# Shaping a minibinder against an archaeal MPN domain

The target is an MPN domain-containing protein from an unclassified Candidatus Micrarchaeota archaeon, and the sequence used may be just one domain of it. Its site combines a hydrophobic patch, an exposed strand edge and a rim of charged and polar residues.

Target sequence: MHEVYLHHNALQKAEKHFLKQAESRLEAMGLLSGQILSWKGQAYTVVNDYLTSENNATSVSVRFTRQAFSELAKQYHSSPRQIIIGWMHSHPGYGCFLSSTDLATQAKYFTEPFHVALVADPLKKEKGRMLLRAFKTTGPDSYRETSYAVIQKK

Starting binder, 91 residues: GDIFMELMIAALLVIPLLQRLVRKGELDEDTLEEIKENIEDIVVYINDDGNIVITLKFLVPYYDDDGDPVFYQKYVIITIDDDGELYVEIR

Structure prediction before any mutation:
Amino acid sequence: MHEVYLHHNALQKAEKHFLKQAESRLEAMGLLSGQILSWKGQAYTVVNDYLTSENNATSVSVRFTRQAFSELAKQYHSSPRQIIIGWMHSHPGYGCFLSSTDLATQAKYFTEPFHVALVADPLKKEKGRMLLRAFKTTGPDSYRETSYAVIQKK
Amino acid sequence: GDIFMELMIAALLVIPLLQRLVRKGELDEDTLEEIKENIEDIVVYINDDGNIVITLKFLVPYYDDDGDPVFYQKYVIITIDDDGELYVEIR
């Protein structure tokens, strides 16, 4: 049994986004939506979707157009019983870990025990897939790796 | 990179953050629906105090005596402090 079950479609959306941004040596990120479930008293999460949006970013701001926000809102409405269970971002070429800034972000925006951070290196492979690790914070400056499995429904 | 990640997270979380303000009684449900229907622009930045600010610009219709709509611009401004606490201003 794993703590996180990641639907293949969500992983594919994230991988496509990460690889596209990696062409310009940029990190990419999105939110993970899904469900909290329980089996024999043990909680686990199922990631159903990867949510991201087109935007106009500068070094000091992010701007969403009406169209970008509308697309984001549709993603939230199409799955009304799903919640944000974490986030996922890429480290193109430098492996999977949480930086001090990532830890601060987790502490600020992902404060529930079920929240996870997934980090991928889209330029590295492990067992035929993009290198991927799942993490949970254990304090303001600490974290642990958590277990995950990729599942298919289509 | 790291500044971009937090700005992007706050931007992507805008709808859940608005919903949290509604649950706290600090934003009414009608305003949330007006934002979702009539948004023009969303800008996320860091202010001089180092807090994340989300500015939502949207249109609100008023109807004249003939039933014709007249739109004016409205702003909801969300500030997120270092502890993740939300503050809202409506203009």

All structures here are models, and every statement about binding comes from a predicted interface score rather than an experiment.

The starting binder lays its first helix across target M29, L31, F69, Y76 and Y109. Its first strand forms backbone hydrogen bonds with target V62 and F64. Each variant is compared with the baseline, the best design up to that point. Substitutions always refer to the binder.

## P16A + I42V + V43I

This variant ranks higher than the start and becomes the baseline. In the first helix, A16 rests against target Y76, as the proline did. In the first strand, V42 keeps its backbone bond to target F64, and I43 still leans on target R63.

Binder M5, A11 and L13 gain contacts with target W87, V62 and F110, respectively, while binder Y45 leaves target S61. Replacing proline restores a backbone NH and may help the helix settle, but the strand substitutions could also contribute.

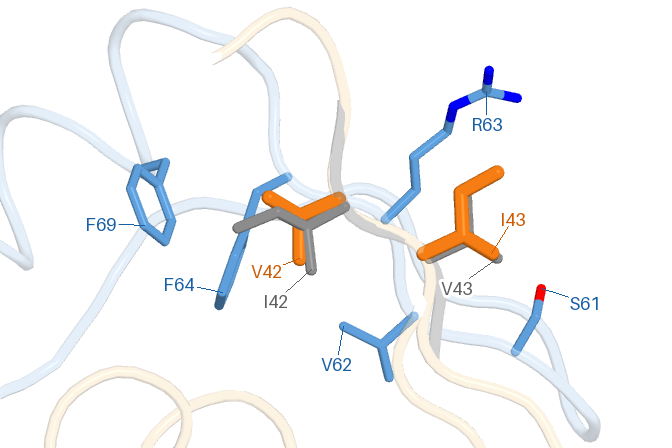
I42V and V43I beside target V62, R63, F64 and F69, with old side chains gray, new ones orange and target residues blue. These views use one predicted model apiece and draw its polar contacts as dashes; the discussion ignores those that don't recur across predictions.

## V14S

The score is essentially unchanged, so the baseline stays. Valine in the first helix packs against target F69, whereas the small, polar serine only grazes it. Binder V42 also loses its packing on target F64. These contacts appear dispensable, perhaps because other binder residues still cover F69.

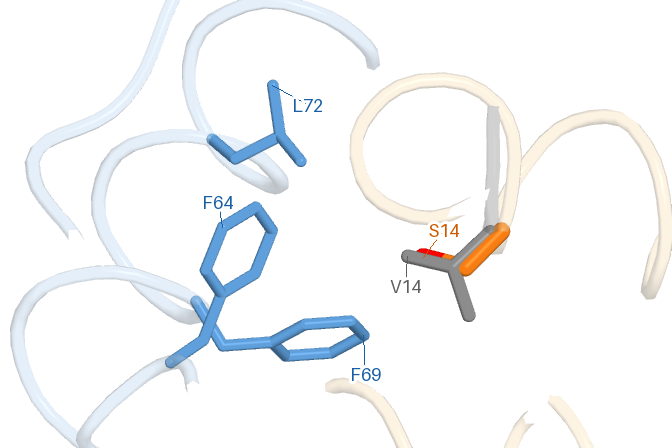
V14S near target F64, F69 and L72.

## D2L + I9Y + D41Q

Predicted affinity is far lower, and the variant is discarded. No reliable binding pose emerges, so only the old contacts can guide an explanation.

Binder I9 sits among target M29, W87, T105, Y109 and F110, where a bulky tyrosine with a hydroxyl may not fit. D41Q removes the charge that pairs the first strand with target R63. D2, near the binder's N-terminus, has little contact to lose.

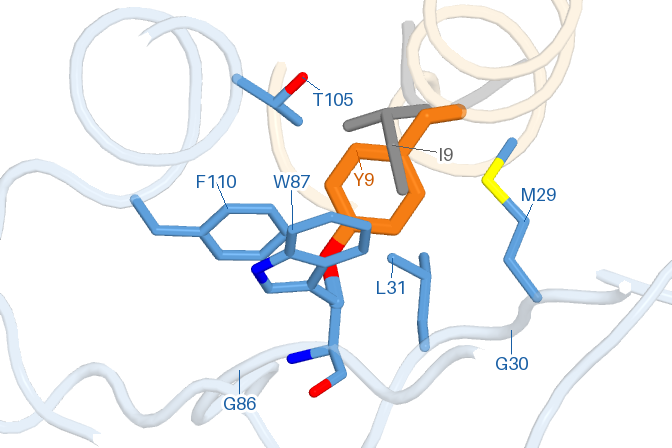
I9Y among target M29, L31, W87, T105 and F110.

## A11M + L13M + D41G

This combination is predicted to destabilize the complex severely and is dropped. Both helix methionines keep their predecessors' partners: target V62 and F64 for position 11, and target L31, Y109 and F110 for position 13.

Glycine at 41 loses the salt bridge to target R63 and may loosen the strand. Hydrogen bonds from binder E6 and D81 to target Y109 and K108 also vanish. Lost polar anchors or crowding by methionine could each explain the result.

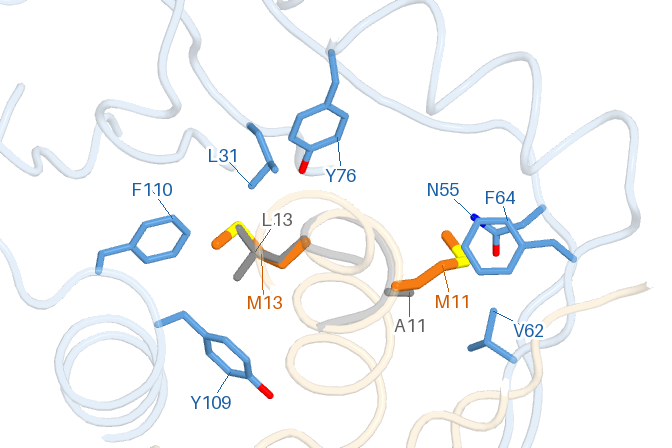
A11M and L13M with target L31, V62, F64, Y109 and F110.

## M8K + L12M + A16K + G84V

The variant is far inferior by the score, has no dependable pose and is set aside. In the baseline, binder M8 contacts target M29, N55 and V62, and L12 nestles against target M29, G30, L31, T52 and S53. Binder A16 meets target Y76, while G84 only brushes target K108.

Two lysines on this largely nonpolar helix face could be costly, because burying a charge strips away its water. The effects of the four substitutions cannot be separated, however.

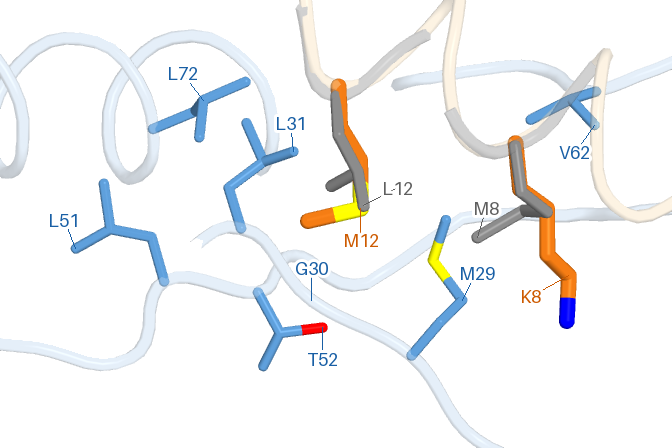
M8K and L12M near target M29, G30, L31, T52 and V62.

## I9T + I52G + I80E

This variant ranks much lower and is not kept. The model cannot place it with confidence. Threonine makes position 9 smaller and more polar within its hydrophobic pocket, and I80E puts a charge where the third strand packs on target Y109. Binder I52 scarcely reaches the target, but glycine in the second strand could weaken the binder's own fold.

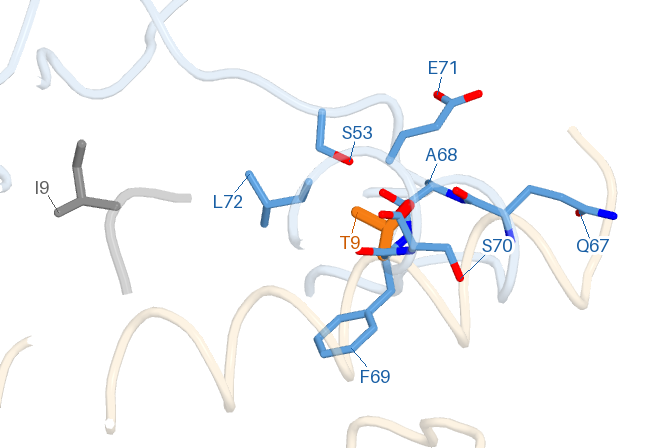
I9T, with the variant laid onto the earlier design's pose and target S53, F69 and L72 among the residues drawn.

## E6V + I9R + L56I

Predicted affinity is again much lower, with no trustworthy pose, and the baseline holds. Valine cannot reproduce binder E6's salt bridge to target K108 or its hydrogen bond to target Y109. Arginine brings a long, charged side chain to the pocket around position 9. Both look more disruptive than L56I, a conservative exchange at a strand position touching target F69.

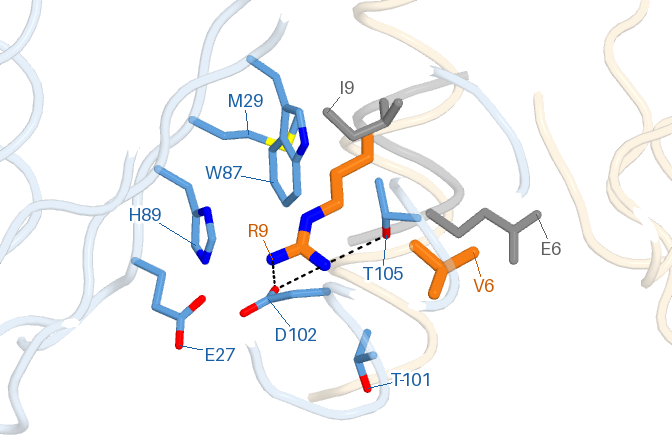
E6V and I9R with target E27, M29, W87, H89 and T105.

## D2S + L12P + I39T + E40L

The set is predicted to destabilize the complex greatly and is abandoned. Its binding pose is uncertain. Proline is a plausible culprit, since it can distort the helix just where binder L12 packs closely and makes a backbone hydrogen bond to target Y76. I39T also makes a loop contact with target R66 and F69 more polar, while binder D2 and E40 have only marginal contacts in the baseline.

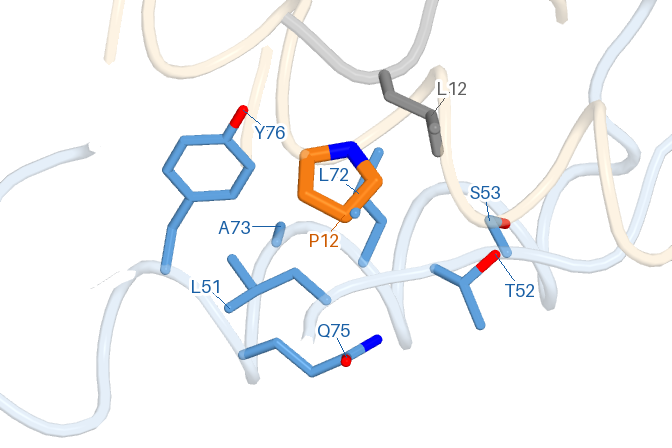
L12P, with the variant laid onto the earlier design's pose, near target T52, S53, L72 and Y76.

## M5K

Predicted affinity is higher, and K5 enters the baseline. Methionine at this helix position packs on target M29, W87 and H89. Lysine keeps the M29 contact, forms salt bridges with target E27 and D102, and hydrogen bonds to target H89.

Because the substitution is made alone, the gain belongs to it. Lysine probably suits this boundary because its hydrocarbon stem covers nonpolar surface while its charged tip reaches the acidic rim.

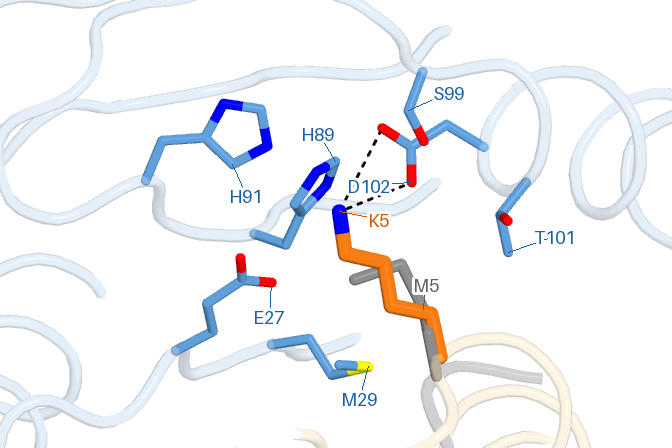
M5K with target E27, M29, H89 and D102.

## G1A + I39T + I52F

The variant ranks about level with the baseline and is not adopted. T39 retains target F69 but loses isoleucine's contacts with target R66. Position 1 stays clear of the target, and F52 only skims target K108 and Y109.

Binder L12 gains target L72, while binder E6 loses its hydrogen bond to target Y109. Tolerance of I39T here suggests that it does not by itself explain the collapse seen alongside L12P.

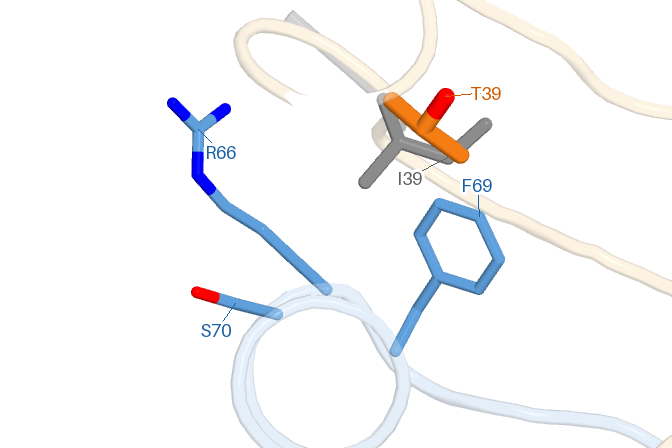
I39T beside target R66, F69 and S70.

## K36Y + I39V + I46P

These substitutions are predicted to stabilize the complex, and all are carried forward. In the second helix, K36 hardly reaches target F69, whereas tyrosine packs against both F69 and target H77. That added aromatic surface is a likely contributor, though it is not tested alone.

V39 still packs on target R66 and F69, without the backbone hydrogen bond. Position 46 remains at the fringe, near target V60.

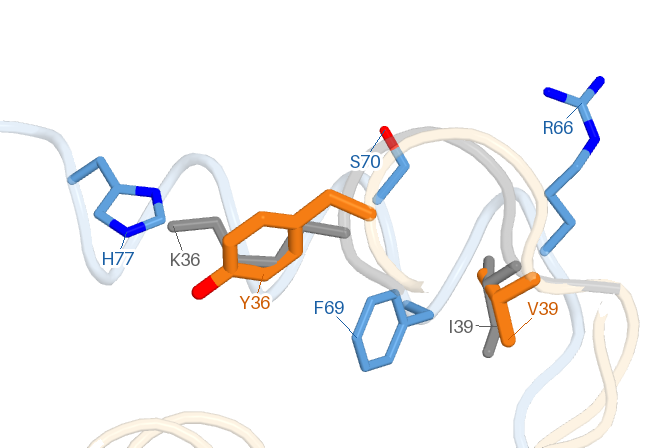
K36Y and I39V near target R66, F69 and H77.

## I52V

Predicted affinity holds steady, and the baseline is retained. Both residues make only glancing contact with target K108 and Y109. Valine is likewise branched and well suited to a strand, so removing one carbon apparently matters little.

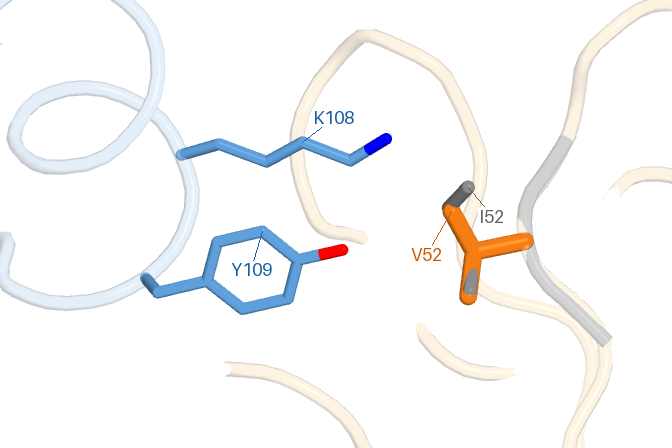
I52V opposite target K108 and Y109.

## I9L + I15L + I35R

This variant is inferior by the score and goes no further. The leucines in the first helix keep the same partners, including target W87 and F110 for position 9 and target F69 and Y76 for position 15. In the second helix, arginine loses I35's packing on target F69.

That loss is the visible explanation, although leucine's different branching may also fit less well even with the same neighbors.

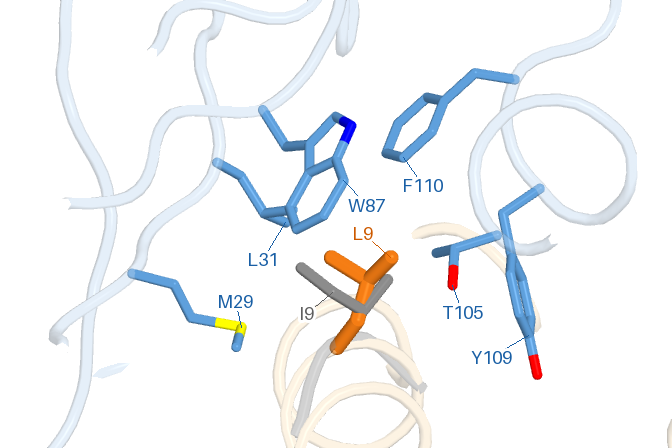
I9L among target M29, W87, T105, Y109 and F110.

## A11G + Q19E

The pair is superior by the score and joins the baseline. Glycine gives up alanine's packing on target V62 and F64, but neighboring binder L12 now reaches target F64 and L72. Farther along the helix, E19 hydrogen bonds to target H77, which glutamine hardly touched. Binder N38 also gains a backbone bond to target R66.

Glycine usually weakens helices, yet here it may permit a closer approach. The new hydrogen bonds could equally account for the gain.

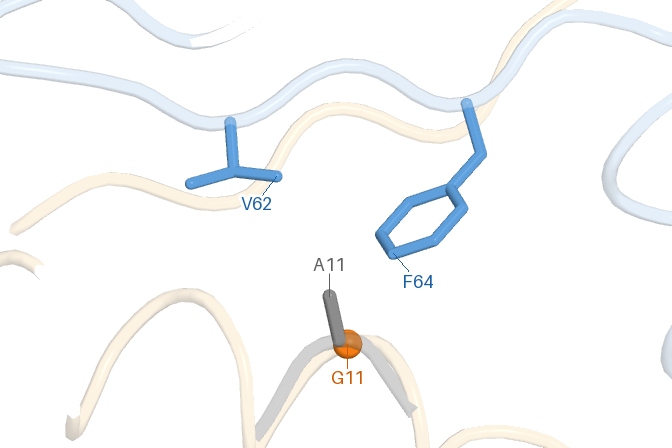
A11G facing target V62 and F64.

## F4V + V14S + I52V + F58I

Predicted affinity is higher, and all four substitutions are kept. Near the start of the first helix, V4 contacts target S59, replacing phenylalanine's contacts with target A57 and V62. S14 mostly withdraws from target F69, V52 stays peripheral, and position 58 has no lasting target contact.

Binder E40 gains a salt bridge to target R66, while binder E37 and N38 lose backbone bonds to it. V14S and I52V were each neutral alone, which points toward F4V, F58I or a combined effect. The contacts do not settle which.

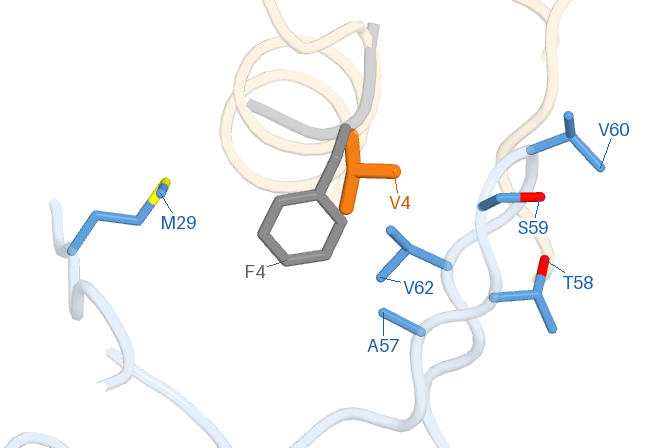
F4V near target A57, S59 and V62.

## K5Y + E19A + V39T + Y45L

The variant ranks lower, leaving the baseline in place. Y5 hydrogen bonds to target H89 and D102 but cannot make lysine's salt bridges to target E27 and D102. A19 loses the hydrogen bond to target H77, and binder L12 loses its backbone bond to target Y76.

T39 keeps target F69, and L45 gains packing on target S61. The new contacts seem insufficient to replace the charged interactions along the helix.

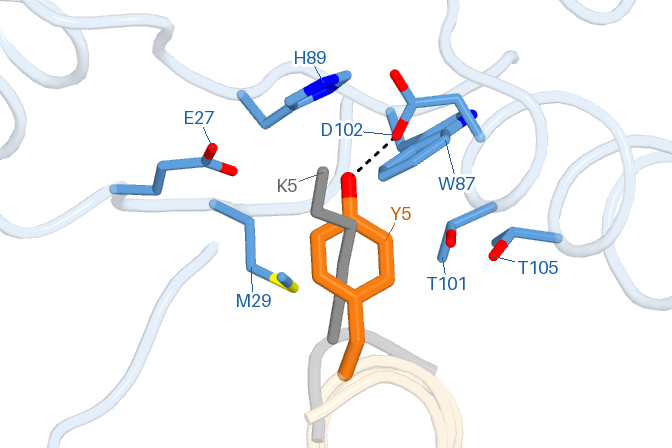
K5Y with target E27, M29, W87, H89 and D102.

## E34Q + E40Q + D41E

The score shows no real change, so these are not retained. Position 34, in the second helix, makes no sustained target contact. Q40 loses the salt bridge to target R66 but keeps the backbone bond, and E41 preserves the salt bridge to target R63. Either acid seems to serve at 41, while the charge at 40 appears optional.

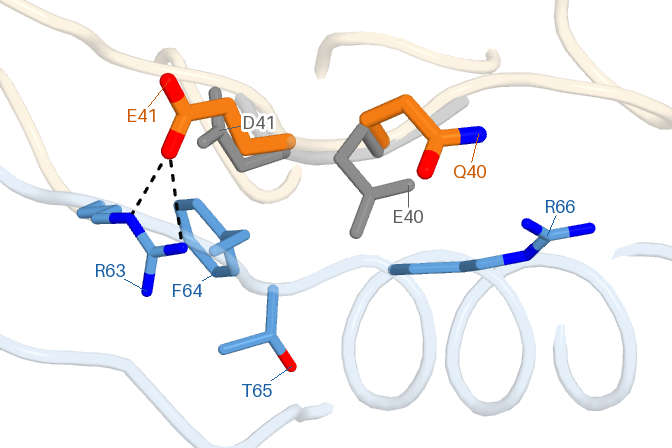
E40Q and D41E along target R63, F64, T65 and R66.

## M8I + I35V + E40Q

This variant ranks alongside the baseline and does not replace it. I8 keeps target M29 and V62 and adds target N55, while V35 still packs on target F69. Q40 again holds target R66 through the backbone. Unlike the charged replacements tried at 8 and 35, these preserve hydrophobic character, which may explain their tolerance.

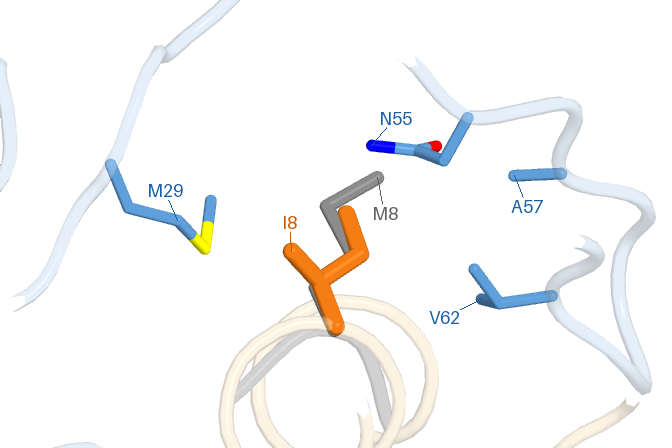
M8I near target M29, N55 and V62.

## What the target wants from a binder

The best design is the baseline established by F4V + V14S + I52V + F58I. It also carries P16A + I42V + V43I, M5K, K36Y + I39V + I46P, and A11G + Q19E. Its modelled interface is confident, and its predicted affinity is far higher than the start's.

Final binder: GDIVKELMIAGLLSIALLERLVRKGELDEDTLEEIYENVEDVIVYPNDDGNVVITLKILVPYYDDDGDPVFYQKYVIITIDDDGELYVEIR

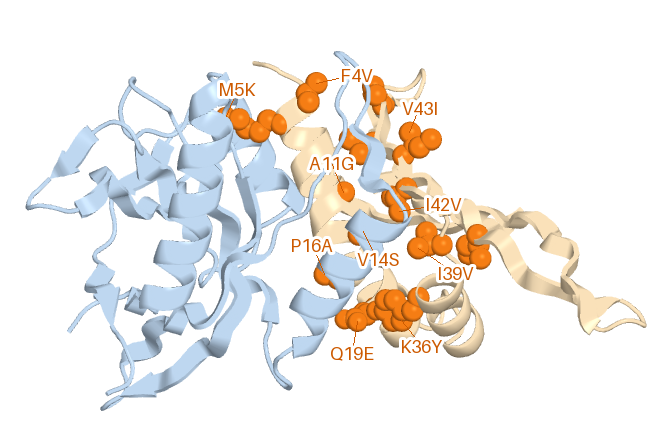
The final complex, with the target pale blue, the binder pale orange and side chains that differ from the start as orange spheres.

The predictions favor a helix with hydrophobic residues at binder positions 8, 9, 12, 13 and 15, covering the patch around target M29, L31, F69, W87 and F110. Every variant that replaces I9 ranks lower, though none changes it alone. Small residues at 11 and 16 accompany gains, and nonpolar I35 and aromatic Y36 extend coverage around target F69 and H77.

At the rim, the best-supported choice is lysine at binder position 5, facing target E27 and D102. The predictions also favor keeping binder E6 against target K108, E19 against target H77, and an acid at 41 against target R63. Binder positions 40, 42 and 44 pair with the target through their backbones, while 14 and 52 tolerate some variation.

The substitutions to avoid, judging from combined variants, are those that put charges on the hydrophobic contacts, proline at 12 or glycine at 41, or that remove the charged partners for the target's rim.